# Changes to a minibinder against a Chromobacterium NUDIX hydrolase

The target was a NUDIX hydrolase from Chromobacterium: MTLRVRRAARLLMLDPAGRVLLFPYQPADRVEYWFTPGGEVEDGESLADAARRECREETGHRIDDPGPPLVCSAFELTMLDGERVRALEHFFLIRVEHARLDDGGWTELERRVMGRGRWWSPAELAASGAAYFPEDLLAMLP

The starting design was a 66-residue minibinder: MRKFPIPRSEAERLLRIIGMEIPEEFEGDFSYAEDENGDLWLVDANGNVIPFSPDEQAFLRWLLRR

All structures and all gains or losses in binding were predicted by computation, and none was checked experimentally.

## Round 1: P7G and R66E

Both changes fell in binder loops, where P7 grazed target T78 and R84 and the C-terminal R66 had no consistent partner. The variant ranked far worse, and the starting design remained the running best. It could not be placed reliably on the target, so contacts offered no explanation. Glycine may have loosened the backbone, or the charge reversal may have been costly.

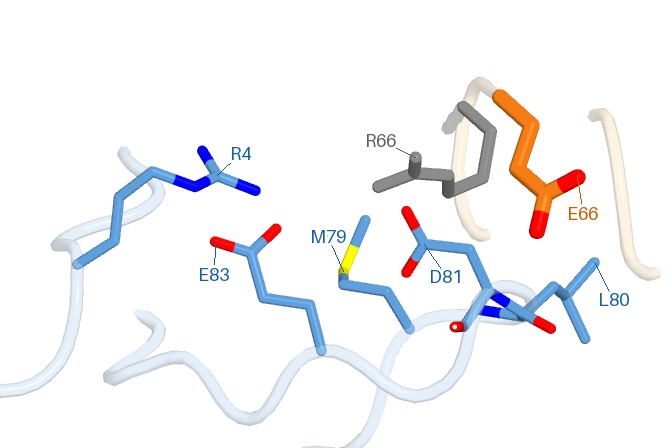
R66E near target M79, L80, D81 and E83, with the old side chain gray, the new one orange and target residues blue. Only one of the repeated predictions is pictured each time, with dashes for its possible hydrogen bonds; the description keeps to bonds found in a majority of the models.

## Round 2: F4H and E56D

F4, in the binder's first strand, lay against target D81 and G82, while E56, in its second helix, formed a salt bridge with target R30. Predicted affinity increased, and both changes were kept.

H4 retained the packing and added a hydrogen bond to the backbone of target D81, which a phenylalanine ring cannot supply. The shorter D56 kept the salt bridge and hydrogen-bonded to target Y25 through both backbone and side chain. Binder R66 gained contact with target F35 as L63 lost it. The new hydrogen bonds probably helped, though neither change was tested alone.

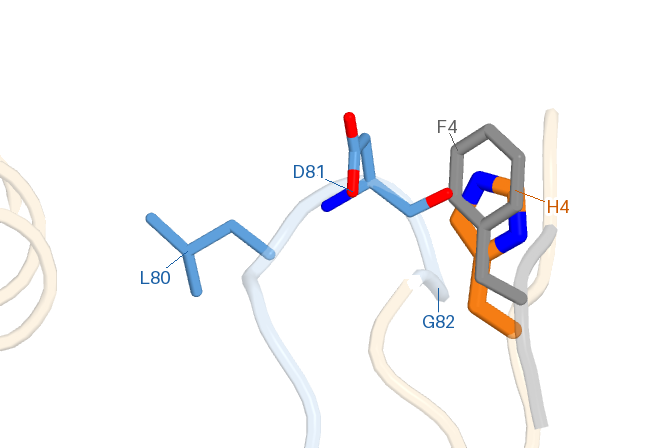
F4H beside target L80, D81 and G82.

## Round 3: I17A and D56L

I17, in the binder's first helix, rested on target Y33, and D56 held target Y25 and R30. The pair was predicted to be highly damaging and was dropped. No dependable binding arrangement emerged. Alanine offers less packing surface and leucine cannot form a salt bridge, so either could have contributed.

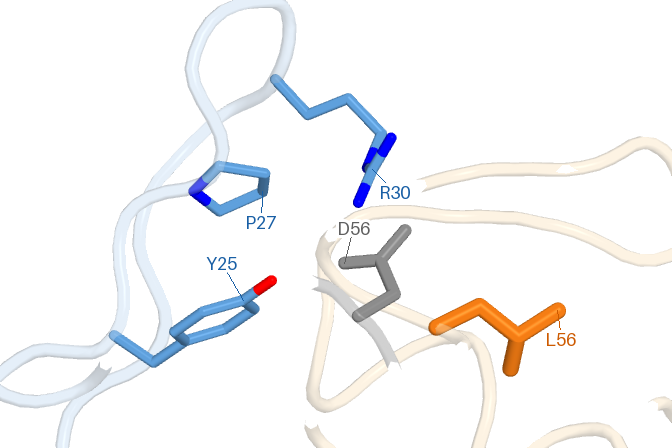
D56L laid onto the earlier design's pose, with target Y25, P27 and R30.

## Round 4: H4A

This change removed the binder ring that touched target D81 and G82 and bonded to the D81 backbone. It was predicted to be tolerated, ranking about level with the running best, which kept H4. Alanine only brushed target L80, D81 and G82. The histidine's contacts therefore seemed dispensable, suggesting that E56D had mattered more in round 2.

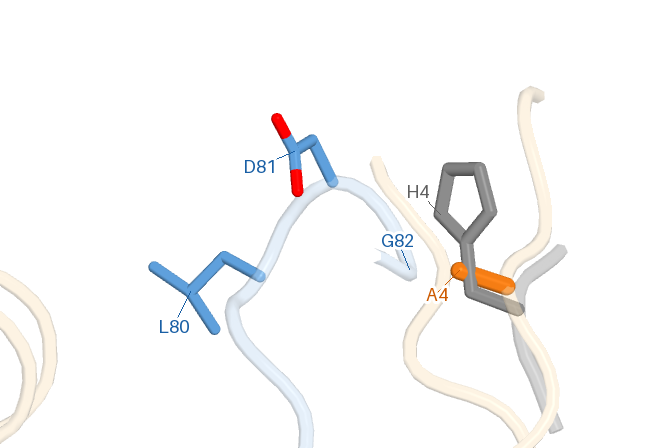
H4A next to target L80, D81 and G82.

## Round 5: F59V and R66Q

F59, in the binder's second helix, sat among target Y25, F35 and V113. Binder R66 lay against target F35 and the like-charged R10, with hydrogen bonds to R10 and the backbones of T36 and G38. The variant was a much poorer predicted binder and was set aside. Its placement was too uncertain to assign contacts, but losing either the aromatic ring or the charged, hydrogen-bonding arginine could have been responsible.

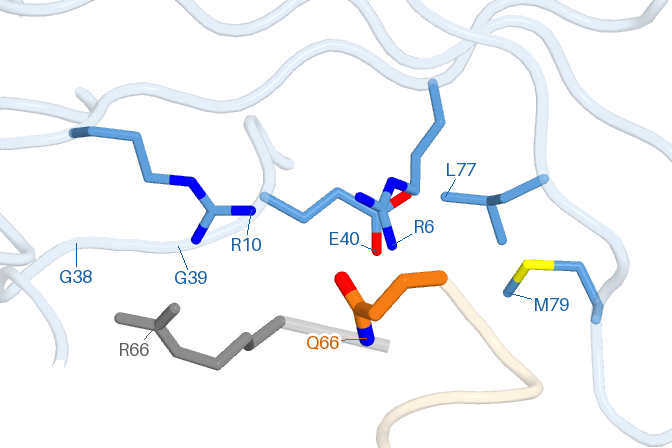
R66Q overlaid on the earlier design's pose, near target R6, R10 and G38.

## Round 6: D56Q and F59H

Both binder residues touched target Y25, with D56 also reaching target R30 and F59 reaching target F35 and V113. Predicted affinity decreased, so neither change was retained.

Q56 found no stable partner. H59 hydrogen-bonded to target Y25 and still met V113, but no longer F35. Binder I18 and M20 lost target R30, and binder R16 lost its salt bridge to target E135. The new bond, and a new contact between binder I17 and target Y25, apparently could not compensate.

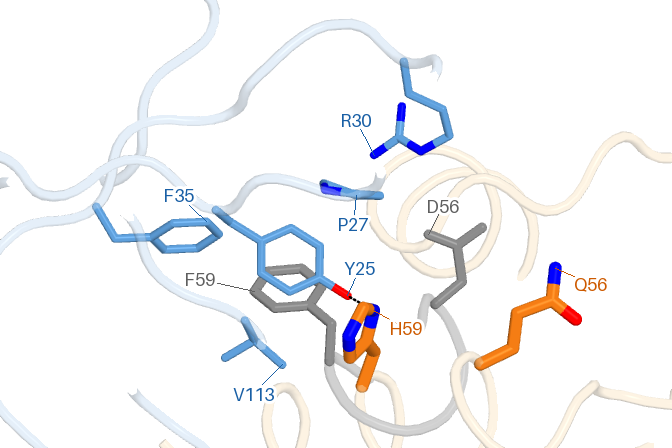
D56Q and F59H with target Y25, R30, F35 and V113.

## Round 7: I17D and F59V

Two hydrophobic binder residues were replaced: I17, which touched target Y33, and F59, which touched target Y25, F35 and V113. The combination was computed to be strongly unfavorable and was discarded. No trustworthy complex was obtained. A carboxylate and a small valine both seemed ill-suited to this aromatic patch, though their effects could not be separated.

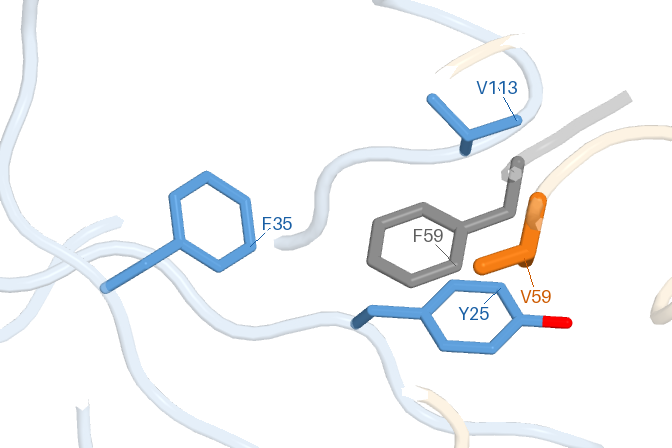
F59V placed on the earlier design's pose, with target Y25, F35 and V113.

## Round 8: D56Q

Here the only change was to binder D56, the partner of target Y25 and R30. The design ranked worse, and aspartate stayed. Q56 merely skimmed target Y25, binder I18 and M20 again lost target R30, and binder L64 lost its backbone hydrogen bond to target R6. A short acidic side chain probably held R30 where other binder residues could use it, which neutral glutamine did not.

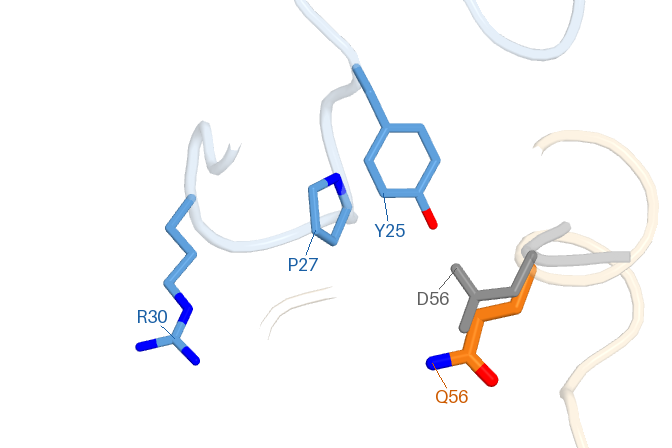
D56Q beside target Y25, P27 and R30.

## Round 9: I17M and L64M

Binder I17 contacted target Y33, while L64, late in the second helix, touched target L80 and made a backbone hydrogen bond to target R6. The result was a better predicted binder and became the running best. Both methionines preserved those contacts, and M64 also reached target M79. Flexible, unbranched side chains may have fitted these surfaces more closely, although neither change could be credited alone.

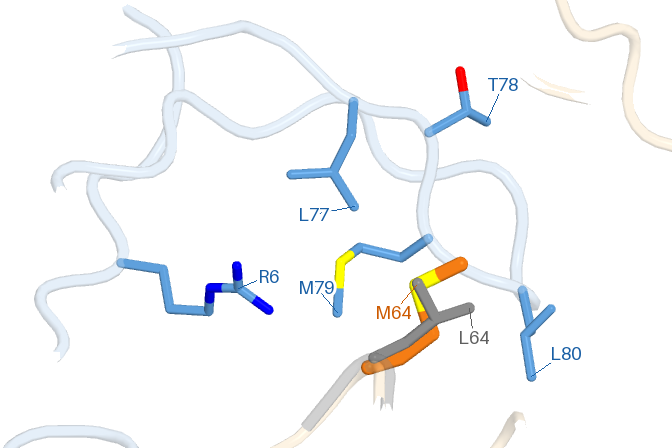
L64M with target R6, L77, M79 and L80.

## Round 10: H4A and I6H

In the binder's first strand, H4 engaged target D81 and G82, and I6 leaned on target T78. Predicted affinity decreased sharply, leaving the running best unchanged.

A4 still touched target D81, and H6 hydrogen-bonded to the backbones of target T78 and M79. However, binder Y32 lost its packing and hydrogen bond with T78, and binder E10 came off target L77. Since H4A had been tolerated earlier, I6H was the likelier cause, perhaps making its new bonds at the expense of better ones.

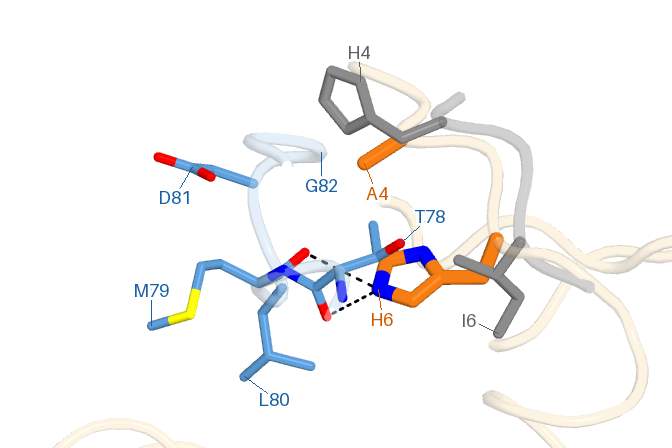
H4A and I6H along target T78 to G82.

## Round 11: E10V and L63Y

E10, in the binder's first helix, touched target L77, hydrogen-bonded to the backbone and side chain of T78, and paired with R84. L63, in the second helix, only grazed target R6. Together the changes were computed to be unfavorable, and the variant was not kept.

V10 lay against target E76 and L77 without the polar bonds. Y63 met target L77 and hydrogen-bonded to R6 and E89. Other contacts shifted too, with binder M17 leaving target Y33 and binder R61 leaving target L80. Removing the glutamate's bonds plausibly unseated the first helix.

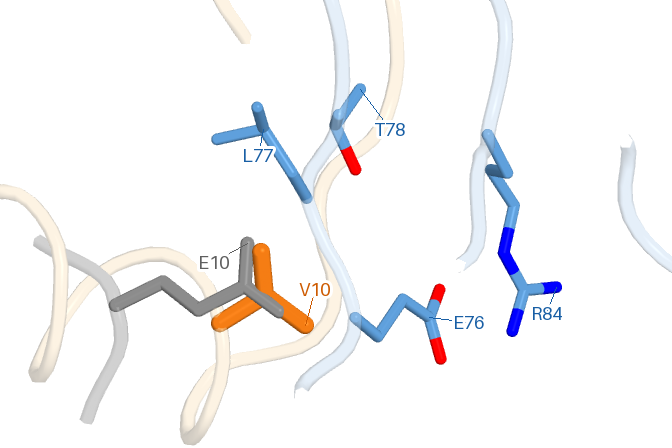
E10V among target E76, L77, T78 and R84.

## Round 12: L63Y

Binder L63, with its marginal contact to target R6, was now changed alone. Predicted affinity increased, and Y63 joined the running best. This time the tyrosine settled against target Y33 and F35, probably giving an underused position useful aromatic packing. That pointed to E10V as the liability in round 11, and showed that a side chain's modelled partners can depend on changes elsewhere.

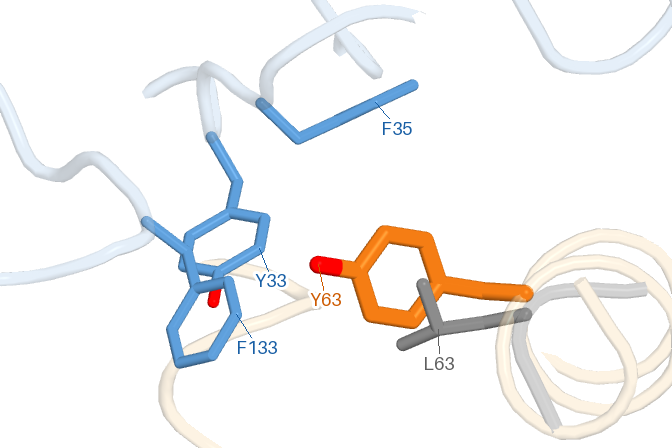
L63Y with target Y33, F35 and F133.

## Round 13: R16L and R66F

R16, in the binder's first helix, formed a salt bridge with target E135. Binder R66 touched target F35 and hydrogen-bonded to R6, R10, T36 and G38. The variant ranked worse, so both arginines stayed. L16 touched target A131 instead, F66 only brushed target M79, L80 and D81, and binder R65 lost its backbone bond to target R6. Sparse hydrophobic contact seemed a poor exchange for these polar interactions.

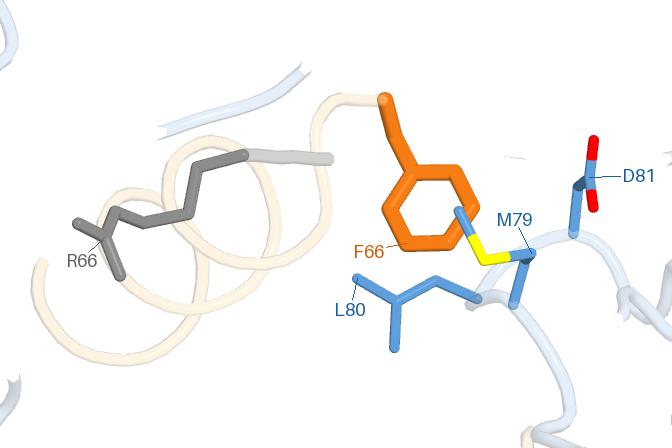
R66F near target M79, L80 and D81, with the old binder laid onto the new pose.

## Round 14: Y63M and R66V

Binder Y63 lay on target Y33 and F35, while R66 tied the binder's tail to target R6, R10, F35, T36 and G38. These changes were predicted to be damaging and were not adopted. M63 kept only F35, V66 made no lasting contact, and binder M64 and R65 lost target L77 and R6, respectively. Reduced aromatic packing, a released tail, or both may have been to blame.

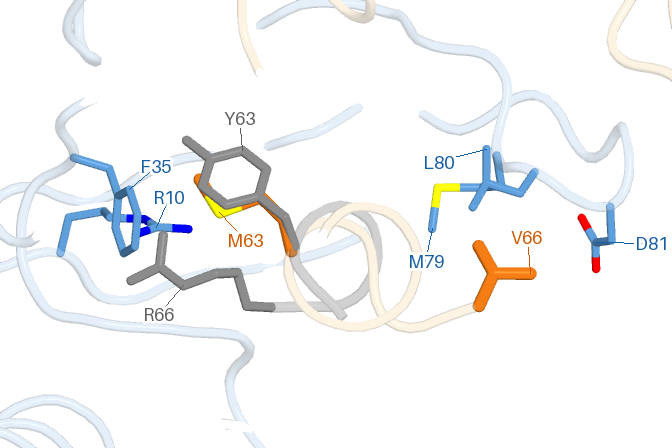
Y63M and R66V with target R10, F35 and M79 to D81, the old binder overlaid on the new pose.

## Round 15: F59I

This single change replaced the binder ring nestled among target Y25, F35 and V113. The design ranked far worse, and F59 was retained. I59 reached Y25 and V113 but not F35. Binder M17 and W62 gained contact with target Y25, while I18 lost its packing there and D56 its backbone bond. Hydrophobicity alone appeared insufficient: the ring's reach and flat shape probably organized the surrounding contacts.

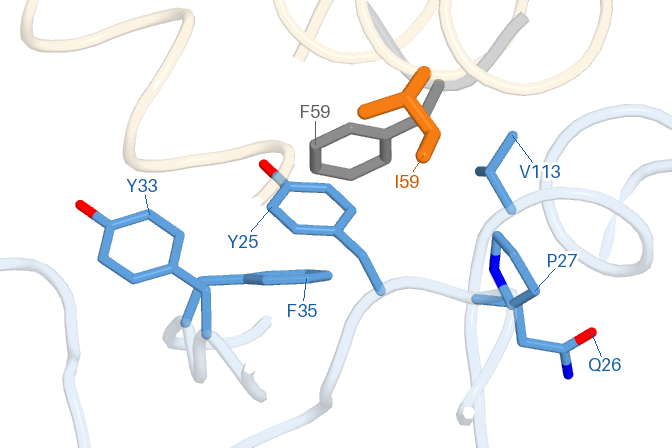
F59I surrounded by target Y25, Y33, F35 and V113.

## Round 16: D56Y and A58V

In the binder's second helix, D56 bonded to target Y25 and R30, and A58 touched target R112. The variant was a poorer predicted binder and went no further. Y56 rested on Y25 without the polar bonds, V58 added target V113, and binder I18 and M20 lost target R30. The resemblance to D56Q suggested that the missing carboxylate was responsible, though A58V was not tested separately.

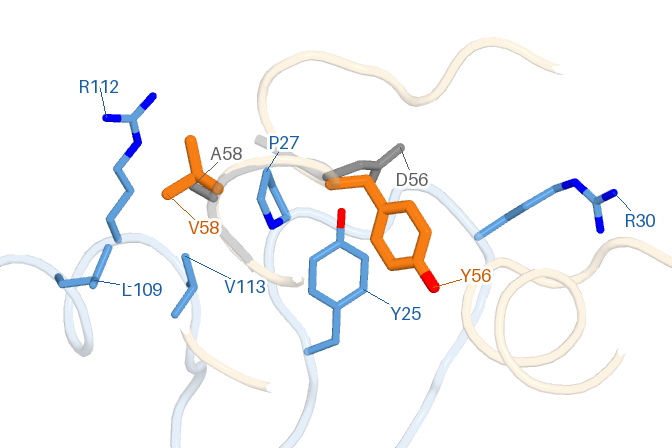
D56Y and A58V with target Y25, R30, R112 and V113.

## Round 17: G19D and M64I

G19, in the loop after the binder's first helix, lightly touched target P27, R30 and V31, and binder M64 lay against target L77 and L80. Predicted affinity decreased steeply, and the running best stood.

D19 formed a salt bridge with target R30 but sat near the like-charged target E32, and binder I18 and M20 lost their hold on R30. I64 kept the earlier packing and added target M79 and a backbone bond to R6. Charge repulsion and a disturbed loop thus seemed the likelier explanation, although M64I could not be excluded.

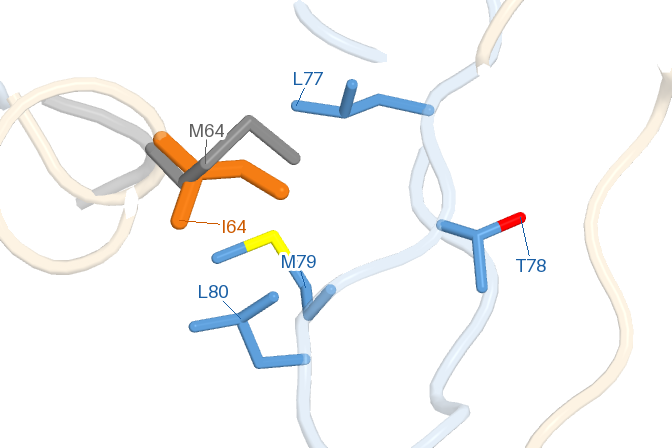
M64I beside target L77 to L80.

## The final design and what the predictions favored

The best design came from round 12, carried F4H, I17M, E56D, L63Y and L64M, and ranked far better than the start, with a confidently predicted interface.

Its sequence was: MRKHPIPRSEAERLLRMIGMEIPEEFEGDFSYAEDENGDLWLVDANGNVIPFSPDDQAFLRWYMRR

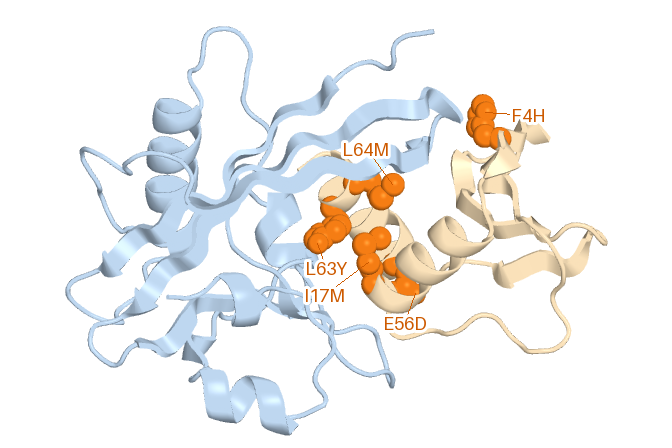
The whole final complex, with the target pale blue, the binder pale orange and side chains that differ from the start as orange spheres.

The predictions favored covering target Y25, Y33, F35 and V113 with aromatic side chains, namely phenylalanine at binder position 59 and tyrosine at 63, alongside the untested W62. Methionines at 17 and 64 were favored as a pair, facing target Y33 and target L77 and L80, respectively.

Around that core, they favored polar anchors: aspartate at 56 for target Y25 and R30 and, on evidence from paired changes, glutamate at 10 for target T78 and R84. Arginines at 16, for target E135, and at 66, for the target backbone at T36 and G38, also appeared worth keeping, though neither was varied alone. Position 4 accepted histidine or alanine.

The clearest things to avoid were a smaller aliphatic residue at 59 and a neutral one at 56. Histidine at 6 and aspartate at 19 were also suspect, as each made new polar bonds in a variant that lost established contacts and much of its predicted affinity.